# Changes to a minibinder for a YchJ-like protein

The target is the YchJ-like middle NTF2-like domain-containing protein of Thalassospira lucentensis.

Target sequence: MPDSSETDLCPCGSSRRFDHCCGRFLSGADYPSTAEELMRSRYCAFVLRNGAYLSDTIAAENRGAFDAKSIERDQTDWIGLEIIDRKAGGLLDQTGQVEFIARFNENGQHHHLHERSNFERRAGKWVYVDGDFPYANGIKPGAAPQRVGRNDPCPCGSGKKFKKCCG

Starting binder: QTVYERALEKLDDEERAEFKFIQKFAFFSRARIRKAFQELTEALAEDREDELRALIAKLEAEAEKTDNETEKLILRRMIDLLKKFLARR

Here is the predicted structure of the unmutated complex.
């Protein structure tokens, strides 16, 4: 973190300097105290292609499925992180959940990844356990997909696959 | 040369783009989806027909069990990639 460019804002979107935010965690100088801090630092690790940090912060039982080397070669243009919600994950908690949207560019198009991630405190340190997708990805943020259930009335009559005739 | 790089060498341009798109979702997914992506990568790199067909069957079963629409879509894209790859070889 060598010079005044080290005062660049943290990629995690906190509006803090990187070296006073996630840089502390990526360097190993400190450990995240909350699930949110871990989540933000893992996002920064994706931005900076730090596969080792990502592997080290996954729950041990899930670590073998993680390909840290592919992260080092990943060319994804991550353009932002937005924290949507948190459940627990504080200084005194043993579990936590963080819901977020991570945005990226590919082939000139904007995409997003919306995930609700589960975290646990193990031996005093937060680790990422797994995640779930609360909404269909690639859909405009803020709009739940309009789901036409397989049993919903077909708009055109009756029909096909319910939904295939429409509906 | 890594398993990942060997898998990429087996794929044509369209398959490679699909593989990389799937990978982004695996980065943040449950361990099951990350493991499925690793299995996809290994199967493509080894390029053995019976192992590829066995993986398709495994992923189809997993897609039927999941109650998450995005995970189901991710698994279906893996299945479709494997089927396209098998048909081409």
């Amino acid at each position: 973190m060598p010079d005044s460019s080290e005062t660049d804002l943290c990629p995690c979107g906190s509006s803090r300097r990187f070296d006073h935010c996630c840089g502390r965690f990526l360097s190993g100088a400190d450990y995240p105290s909350t699930a949110e801090e871990l989540m933000r630092s893992r996002y920064c690790a994706f931005v900076l292609r730090n596969g080792a940090y990502l592997s080290d912060t996954i729950a041990a039982e899930n670590r073998g499925a993680f390909d840290a080397k592919s992260i080092e070669r990943d060319q994804t243009d991550w353009i932002g992180l937005e924290i949507i919600d948190r459940k627990a994950g504080g200084l005194l908690d043993q579990t936590g959940q963080v819901e977020f949207i991570a945005r990226f560019n590919e082939n000139g198009q904007h995409h997003h990844l919306h995930e609700r991630s589960n975290f646990e405190r193990r031996a005093g340190k937060w680790v990422y356990v797994d995640g779930d997708f609360p909404y269909a990805n690639g859909i405009k943020p803020g709009a739940a997909p309009q789901r036409v259930g397989r049993n919903d009335p077909c708009p055109c009559g009756s029909g096909k696959k319910f939904k295939k005739c429409c509906g | 040369q890594t398993v990942y790089e060997r898998a990429l060498e087996k794929l044509d341009d369209e398959e490679r783009a699909e593989f990389k798109f799937i990978q982004k979702f695996a980065f943040f997914s449950r361990a099951r989806i990350r493991k499925a992506f690793q299995e996809l990568t290994e199967a493509l790199a080894e390029d053995r027909e019976d192992e590829l067909r066995a993986l398709i069957a495994k992923l189809e079963a997993e897609a039927e069990k999941t109650d998450n629409e995005t995970e189901k879509l991710i698994l279906r894209r893996m299945i479709d990639l494997l089927k396209k790859f098998l048909a081409r070889r």

All structures and binding effects described here are computed, not measured.

## Glutamine in place of Glu5

Glu5, in the binder's first helix, forms a salt bridge with target Arg73. For this binder, glutamine is predicted to be binding-neutral, so the starting design remains the reference. Gln5 still rests against Arg73, which suggests the charge pairing matters little.

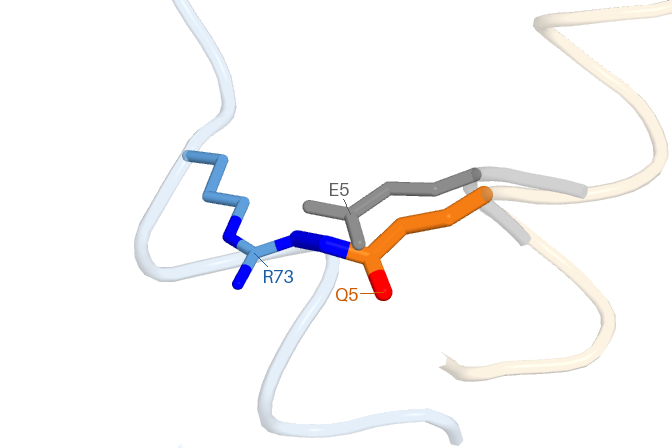
Glutamine (orange) in place of Glu5 (gray), with target Arg73 (blue). The close-ups each come from a single predicted structure, whose polar contacts are dashed; the text goes by what most predictions agree on, which may be fewer bonds.

## Glycine in place of Ser29

Ser29, in the loop after the binder's second helix, lies against target Phe133. With glycine, the binder is expected to bind more readily, and this mutant becomes the reference. The Gly29 backbone hydrogen-bonds to target Glu115, Tyr128 and the backbone of Gly131. Losing the side chain probably lets the loop settle against these strand residues.

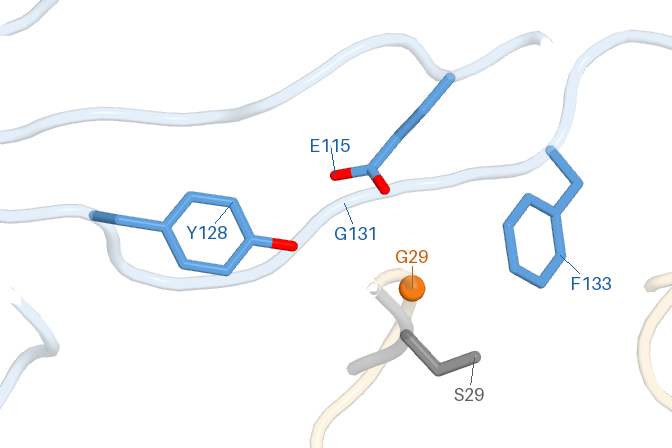
Glycine in place of Ser29, with target Glu115, Tyr128, Gly131 and Phe133.

## Tryptophan in place of Phe27, lysine in place of Arg30, valine in place of Thr70

Binder Phe27, in the second helix, touches target Phe46, Ile71 and Asp74. Binder Arg30, in the loop, shares a backbone hydrogen bond with target Gly131. Binder Thr70, in the fifth helix, meets target Phe133 and hydrogen-bonds to the Tyr135 backbone.

The mutant is predicted to be affinity-enhancing and becomes the reference. Trp27 additionally reaches target Phe66 and Trp78. Lys30 keeps the backbone bond and adds salt bridges to target Asp130 and Asp132, while Val70 lies against Phe133 and Tyr135. Fuller packing and charge pairing could both contribute, but no single change can be credited.

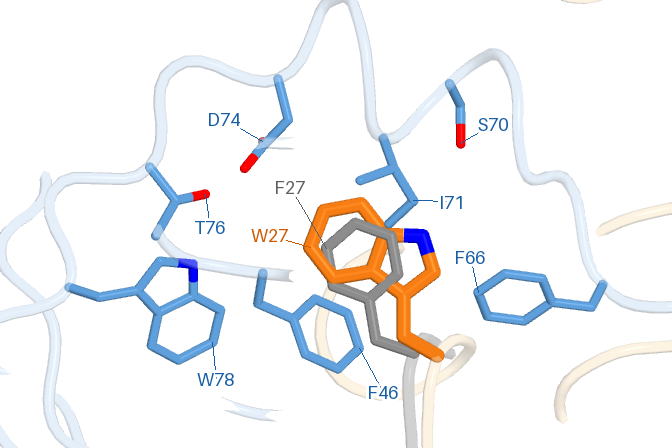
Tryptophan in place of Phe27, with target Phe46, Phe66, Ile71, Asp74 and Trp78.

## Serine in place of Glu69

Glu69, in the binder's fifth helix, has no lasting target contact. The modelled interface with serine is plausibly as stable as before, and the reference stands. Ser69 only grazes target Ala136, so the position seems peripheral.

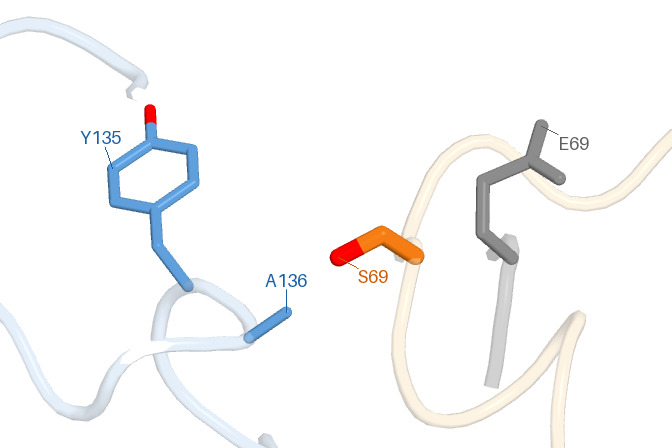
Serine in place of Glu69, with target Tyr135 and Ala136.

## Valine in place of Phe28

Binder loop residue Phe28 nestles among target Phe46, Phe100, Leu113, Glu115 and Phe133. With valine, predicted affinity falls, and the change is dropped. Val28 no longer reaches Phe46 or Phe100, and is probably too short to fill this largely aromatic pocket.

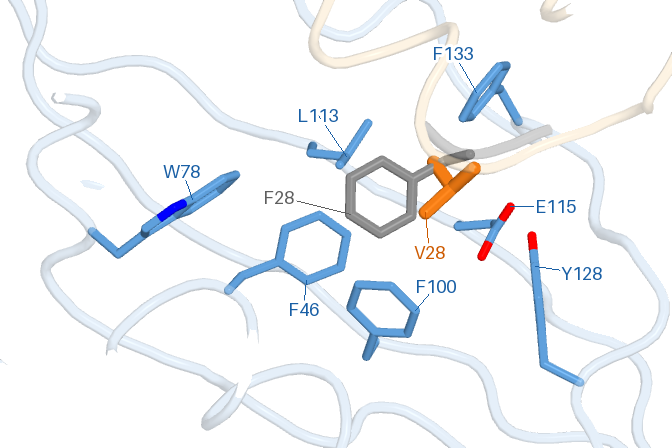
Valine in place of Phe28, with target Phe46, Phe100, Leu113, Glu115 and Phe133.

## Isoleucine in place of Asn68

Asn68, in the loop before the binder's fifth helix, hydrogen-bonds to the backbone of target Phe133. Isoleucine is predicted to hinder binding and is not kept. Ile68 finds no steady partner, and a hydrophobic side chain may suit this polar spot poorly.

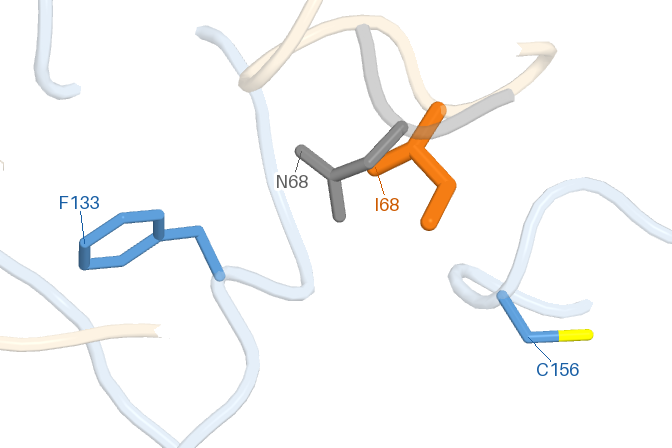
Isoleucine in place of Asn68, with target Phe133 and Cys156.

## Glutamate in place of Asn68

This mutant replaces the same binder asparagine, the partner of the target's Phe133 backbone. The binder is expected to bind about as before, so the reference keeps Asn68. Glu68 also lacks a steady contact, which suggests the hydrogen bond is dispensable if the side chain stays polar.

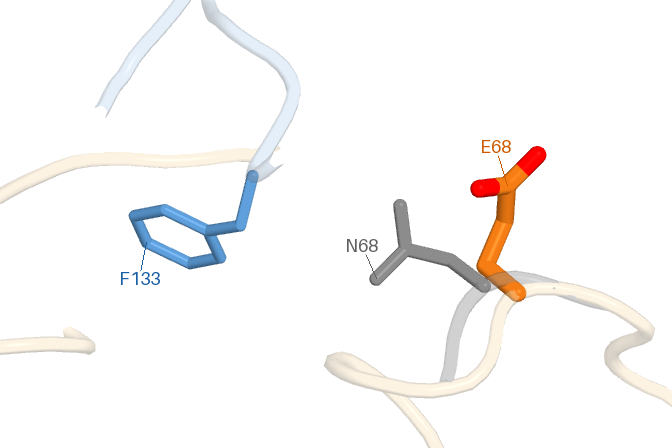
Glutamate in place of Asn68, with target Phe133.

## Methionine in place of Asn68

Here a flexible, nonpolar side chain replaces binder Asn68 and its bond to target Phe133. The prediction classes this mutant as affinity-reducing, and it is set aside. Met68 leans on target Asp132, an unpromising partner for a greasy group. Taken together, the substitutions point to a preference for polarity here.

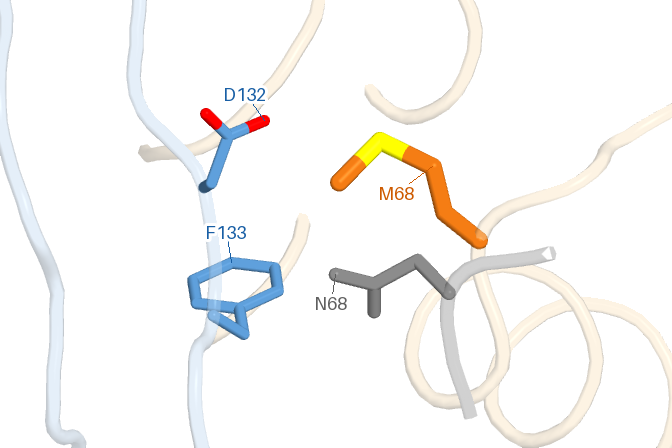
Methionine in place of Asn68, with target Asp132 and Phe133.

## Serine in place of Gly29

This change restores the binder's original residue where Gly29 hydrogen-bonds to target Glu115, Tyr128 and Gly131. The computed interface is plausibly less stable, so glycine stays. Ser29 merely brushes those residues, and binder Lys30 loses its bonds to target Gly131 and Asp132. Even a small side chain appears to hold the loop off the target.

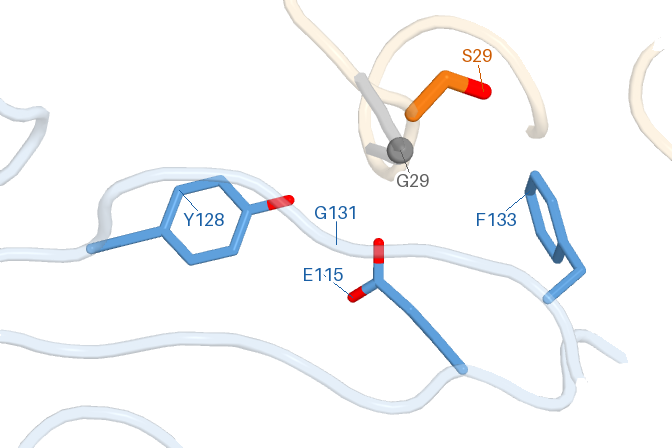
Serine in place of Gly29, with target Glu115, Tyr128, Gly131 and Phe133.

## Phenylalanine in place of Lys35

Lys35, in the binder's third helix, scarcely reaches target Ala65. With phenylalanine, predicted affinity stays about where it was, and the reference is unchanged. The ring rests on Ala65, which probably offers too little surface to matter.

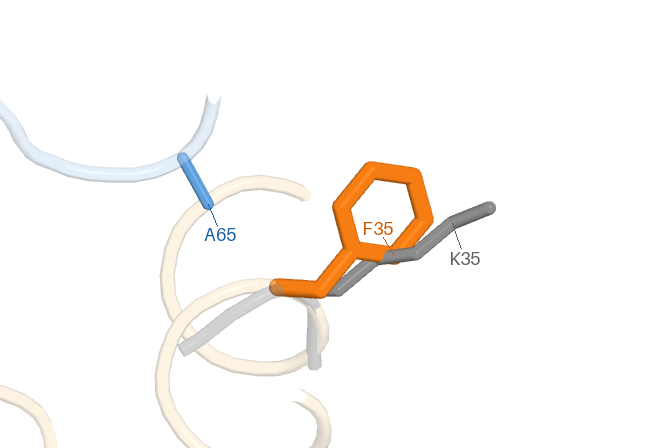
Phenylalanine in place of Lys35, with target Ala65.

## Leucine in place of Ile74

Ile74, in the binder's fifth helix, makes no consistent target contact in the reference. Leucine is predicted to be binding-neutral and is not carried forward. Leu74 does touch target Phe133 and Ile139, so added hydrophobic contact does not guarantee a gain.

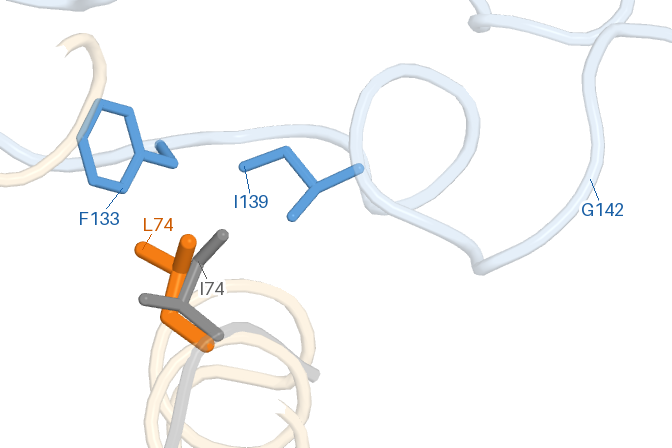
Leucine in place of Ile74, with target Phe133, Ile139 and Gly142.

## Alanine in place of Tyr4, asparagine in place of Lys24, aspartate in place of Glu71

Tyr4, in the binder's first helix, rests on target Ser70. Lys24, in its second, hydrogen-bonds to target Thr76, touches Phe104 and forms a salt bridge with Glu106. Glu71, in its fifth, sits near the like charge of target Asp132.

The binder is now expected to bind far less readily, and none of the changes is kept. Ala4 hardly reaches Ser70, and Asp71 has no steady contact. Asn24 retains target Thr76 and Phe104 and meets Trp78, but loses the salt bridge. Binder Gln23 also loses its hydrogen bond to target Ser70, and binder Trp27 parts from target Phe66 and Trp78. These losses may outweigh the eased repulsion, though the changes cannot be separated.

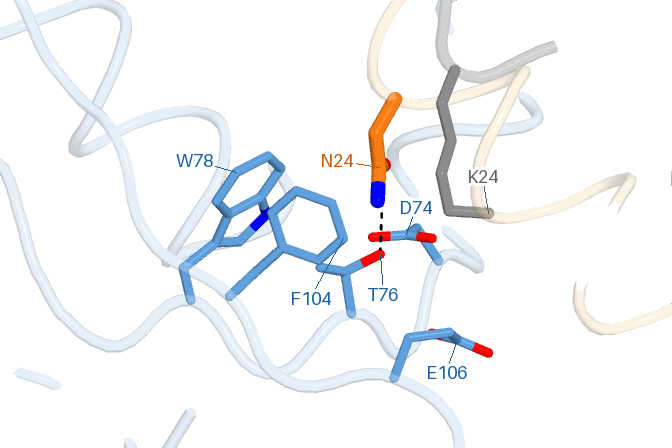
Asparagine in place of Lys24, with target Thr76, Trp78, Phe104 and Glu106.

## Isoleucine in place of Phe21

Phe21, in the binder's second helix, lies against target Phe104 and His111. The isoleucine mutant is computed to be affinity-neutral, leaving the reference in place. Ile21 keeps His111 and trades Phe104 for Glu106, so an aromatic ring seems optional here.

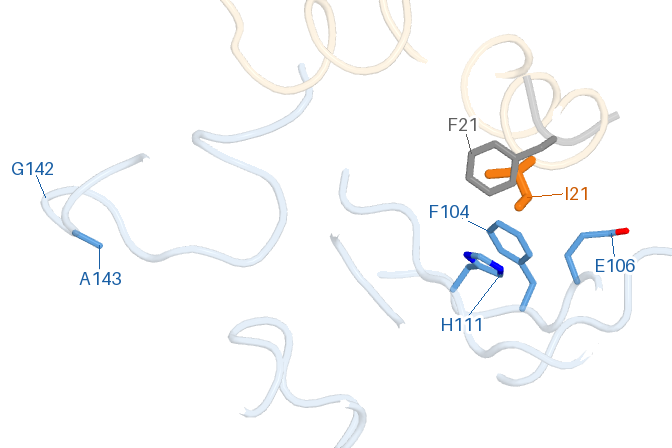
Isoleucine in place of Phe21, with target Phe104, Glu106 and His111.

## Glycine in place of Lys30, glutamate in place of Arg34, valine in place of Ile74

Binder Lys30 pairs with target Asp130 and Asp132 and bonds to the Gly131 backbone. Arg34, in the binder's third helix, skims a target patch including Asn62, Ala65 and Asp130. Binder Ile74 has no steady partner.

The modelled interface is plausibly much less stable, and the mutant is discarded. Gly30 loses the salt bridges and the backbone bond, Glu34 only grazes Ala65, and Val74 makes no lasting contact. Binder Gly29 also loses its bond to target Glu115. Removing positive charge and adding negative charge near an acidic strand is a likely cause, but no change is tested alone.

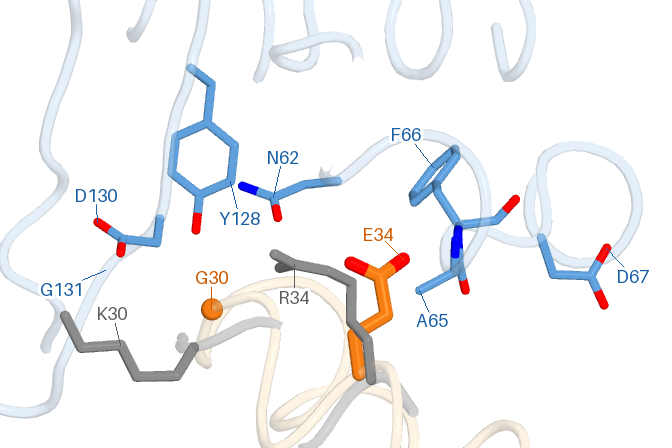
Glycine in place of Lys30 and glutamate in place of Arg34, with target Asn62, Ala65, Asp130 and Gly131.

## Leucine in place of Ile33

Ile33, in the binder's third helix, has no persistent target contact. With leucine, predicted affinity rises, and this mutant becomes the reference. Leu33 reaches target Phe133. Branching farther from the backbone probably helps it meet the ring, and leucine also tends to suit helices better.

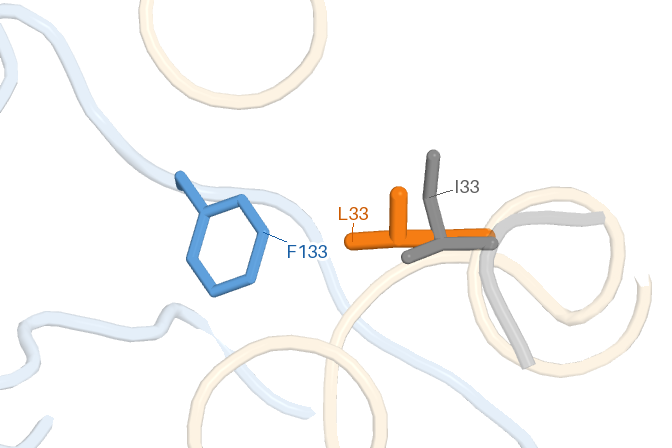
Leucine in place of Ile33, with target Phe133.

## Leucine in place of Ile22

Ile22, in the binder's second helix, makes no steady contact with the target. For this binder, leucine is predicted to hinder binding, so isoleucine stays. Leu22 does not engage the target either, and the contacts do not explain the result.

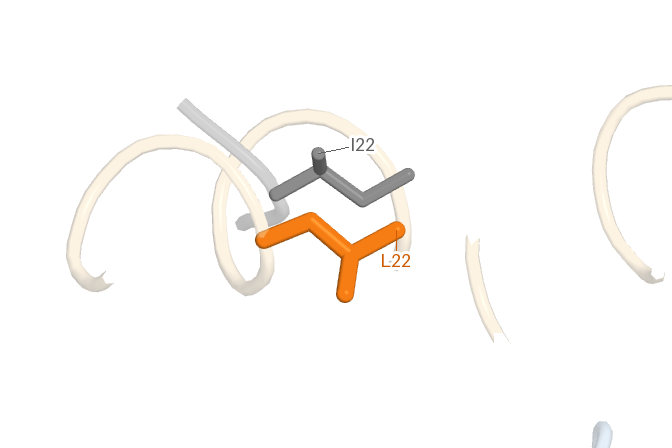
Leucine in place of Ile22, with no target residue close enough to draw.

## The final design

The best design carries Trp27, Gly29, Lys30, Leu33 and Val70. It is predicted to bind far better than the starting binder, and its interface is modelled with confidence.

Final binder: QTVYERALEKLDDEERAEFKFIQKFAWFGKARLRKAFQELTEALAEDREDELRALIAKLEAEAEKTDNEVEKLILRRMIDLLKKFLARR

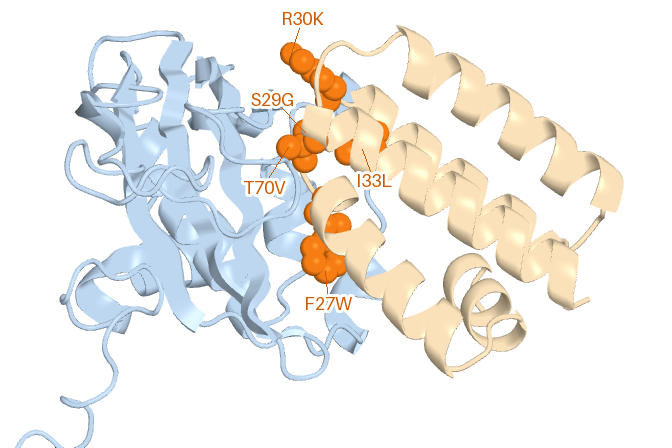
The final complex, with the target pale blue, the binder pale orange and the changed side chains as orange spheres.

## What the target wants from a binder

The predictions favor an interface centered on binder positions 27 to 30. They favor a large aromatic at 28, reaching target Phe46 and Phe100, and glycine at 29, whose backbone can bond to the target's strands. Tryptophan at 27 and lysine at 30, facing target Asp130 and Asp132, fit well, although their support comes only from combined changes. Around target Phe133, the models prefer binder Leu33 and a polar residue at 68, and accommodate Val70.

The predictions argue against shrinking binder Phe28, adding a side chain at 29, making 68 hydrophobic or putting leucine at 22. Less certainly, they favor keeping binder Tyr4, Lys24 and Arg34. Binder positions 5, 21, 35, 69 and 74 tolerate the single changes tried, with no clear predicted gain.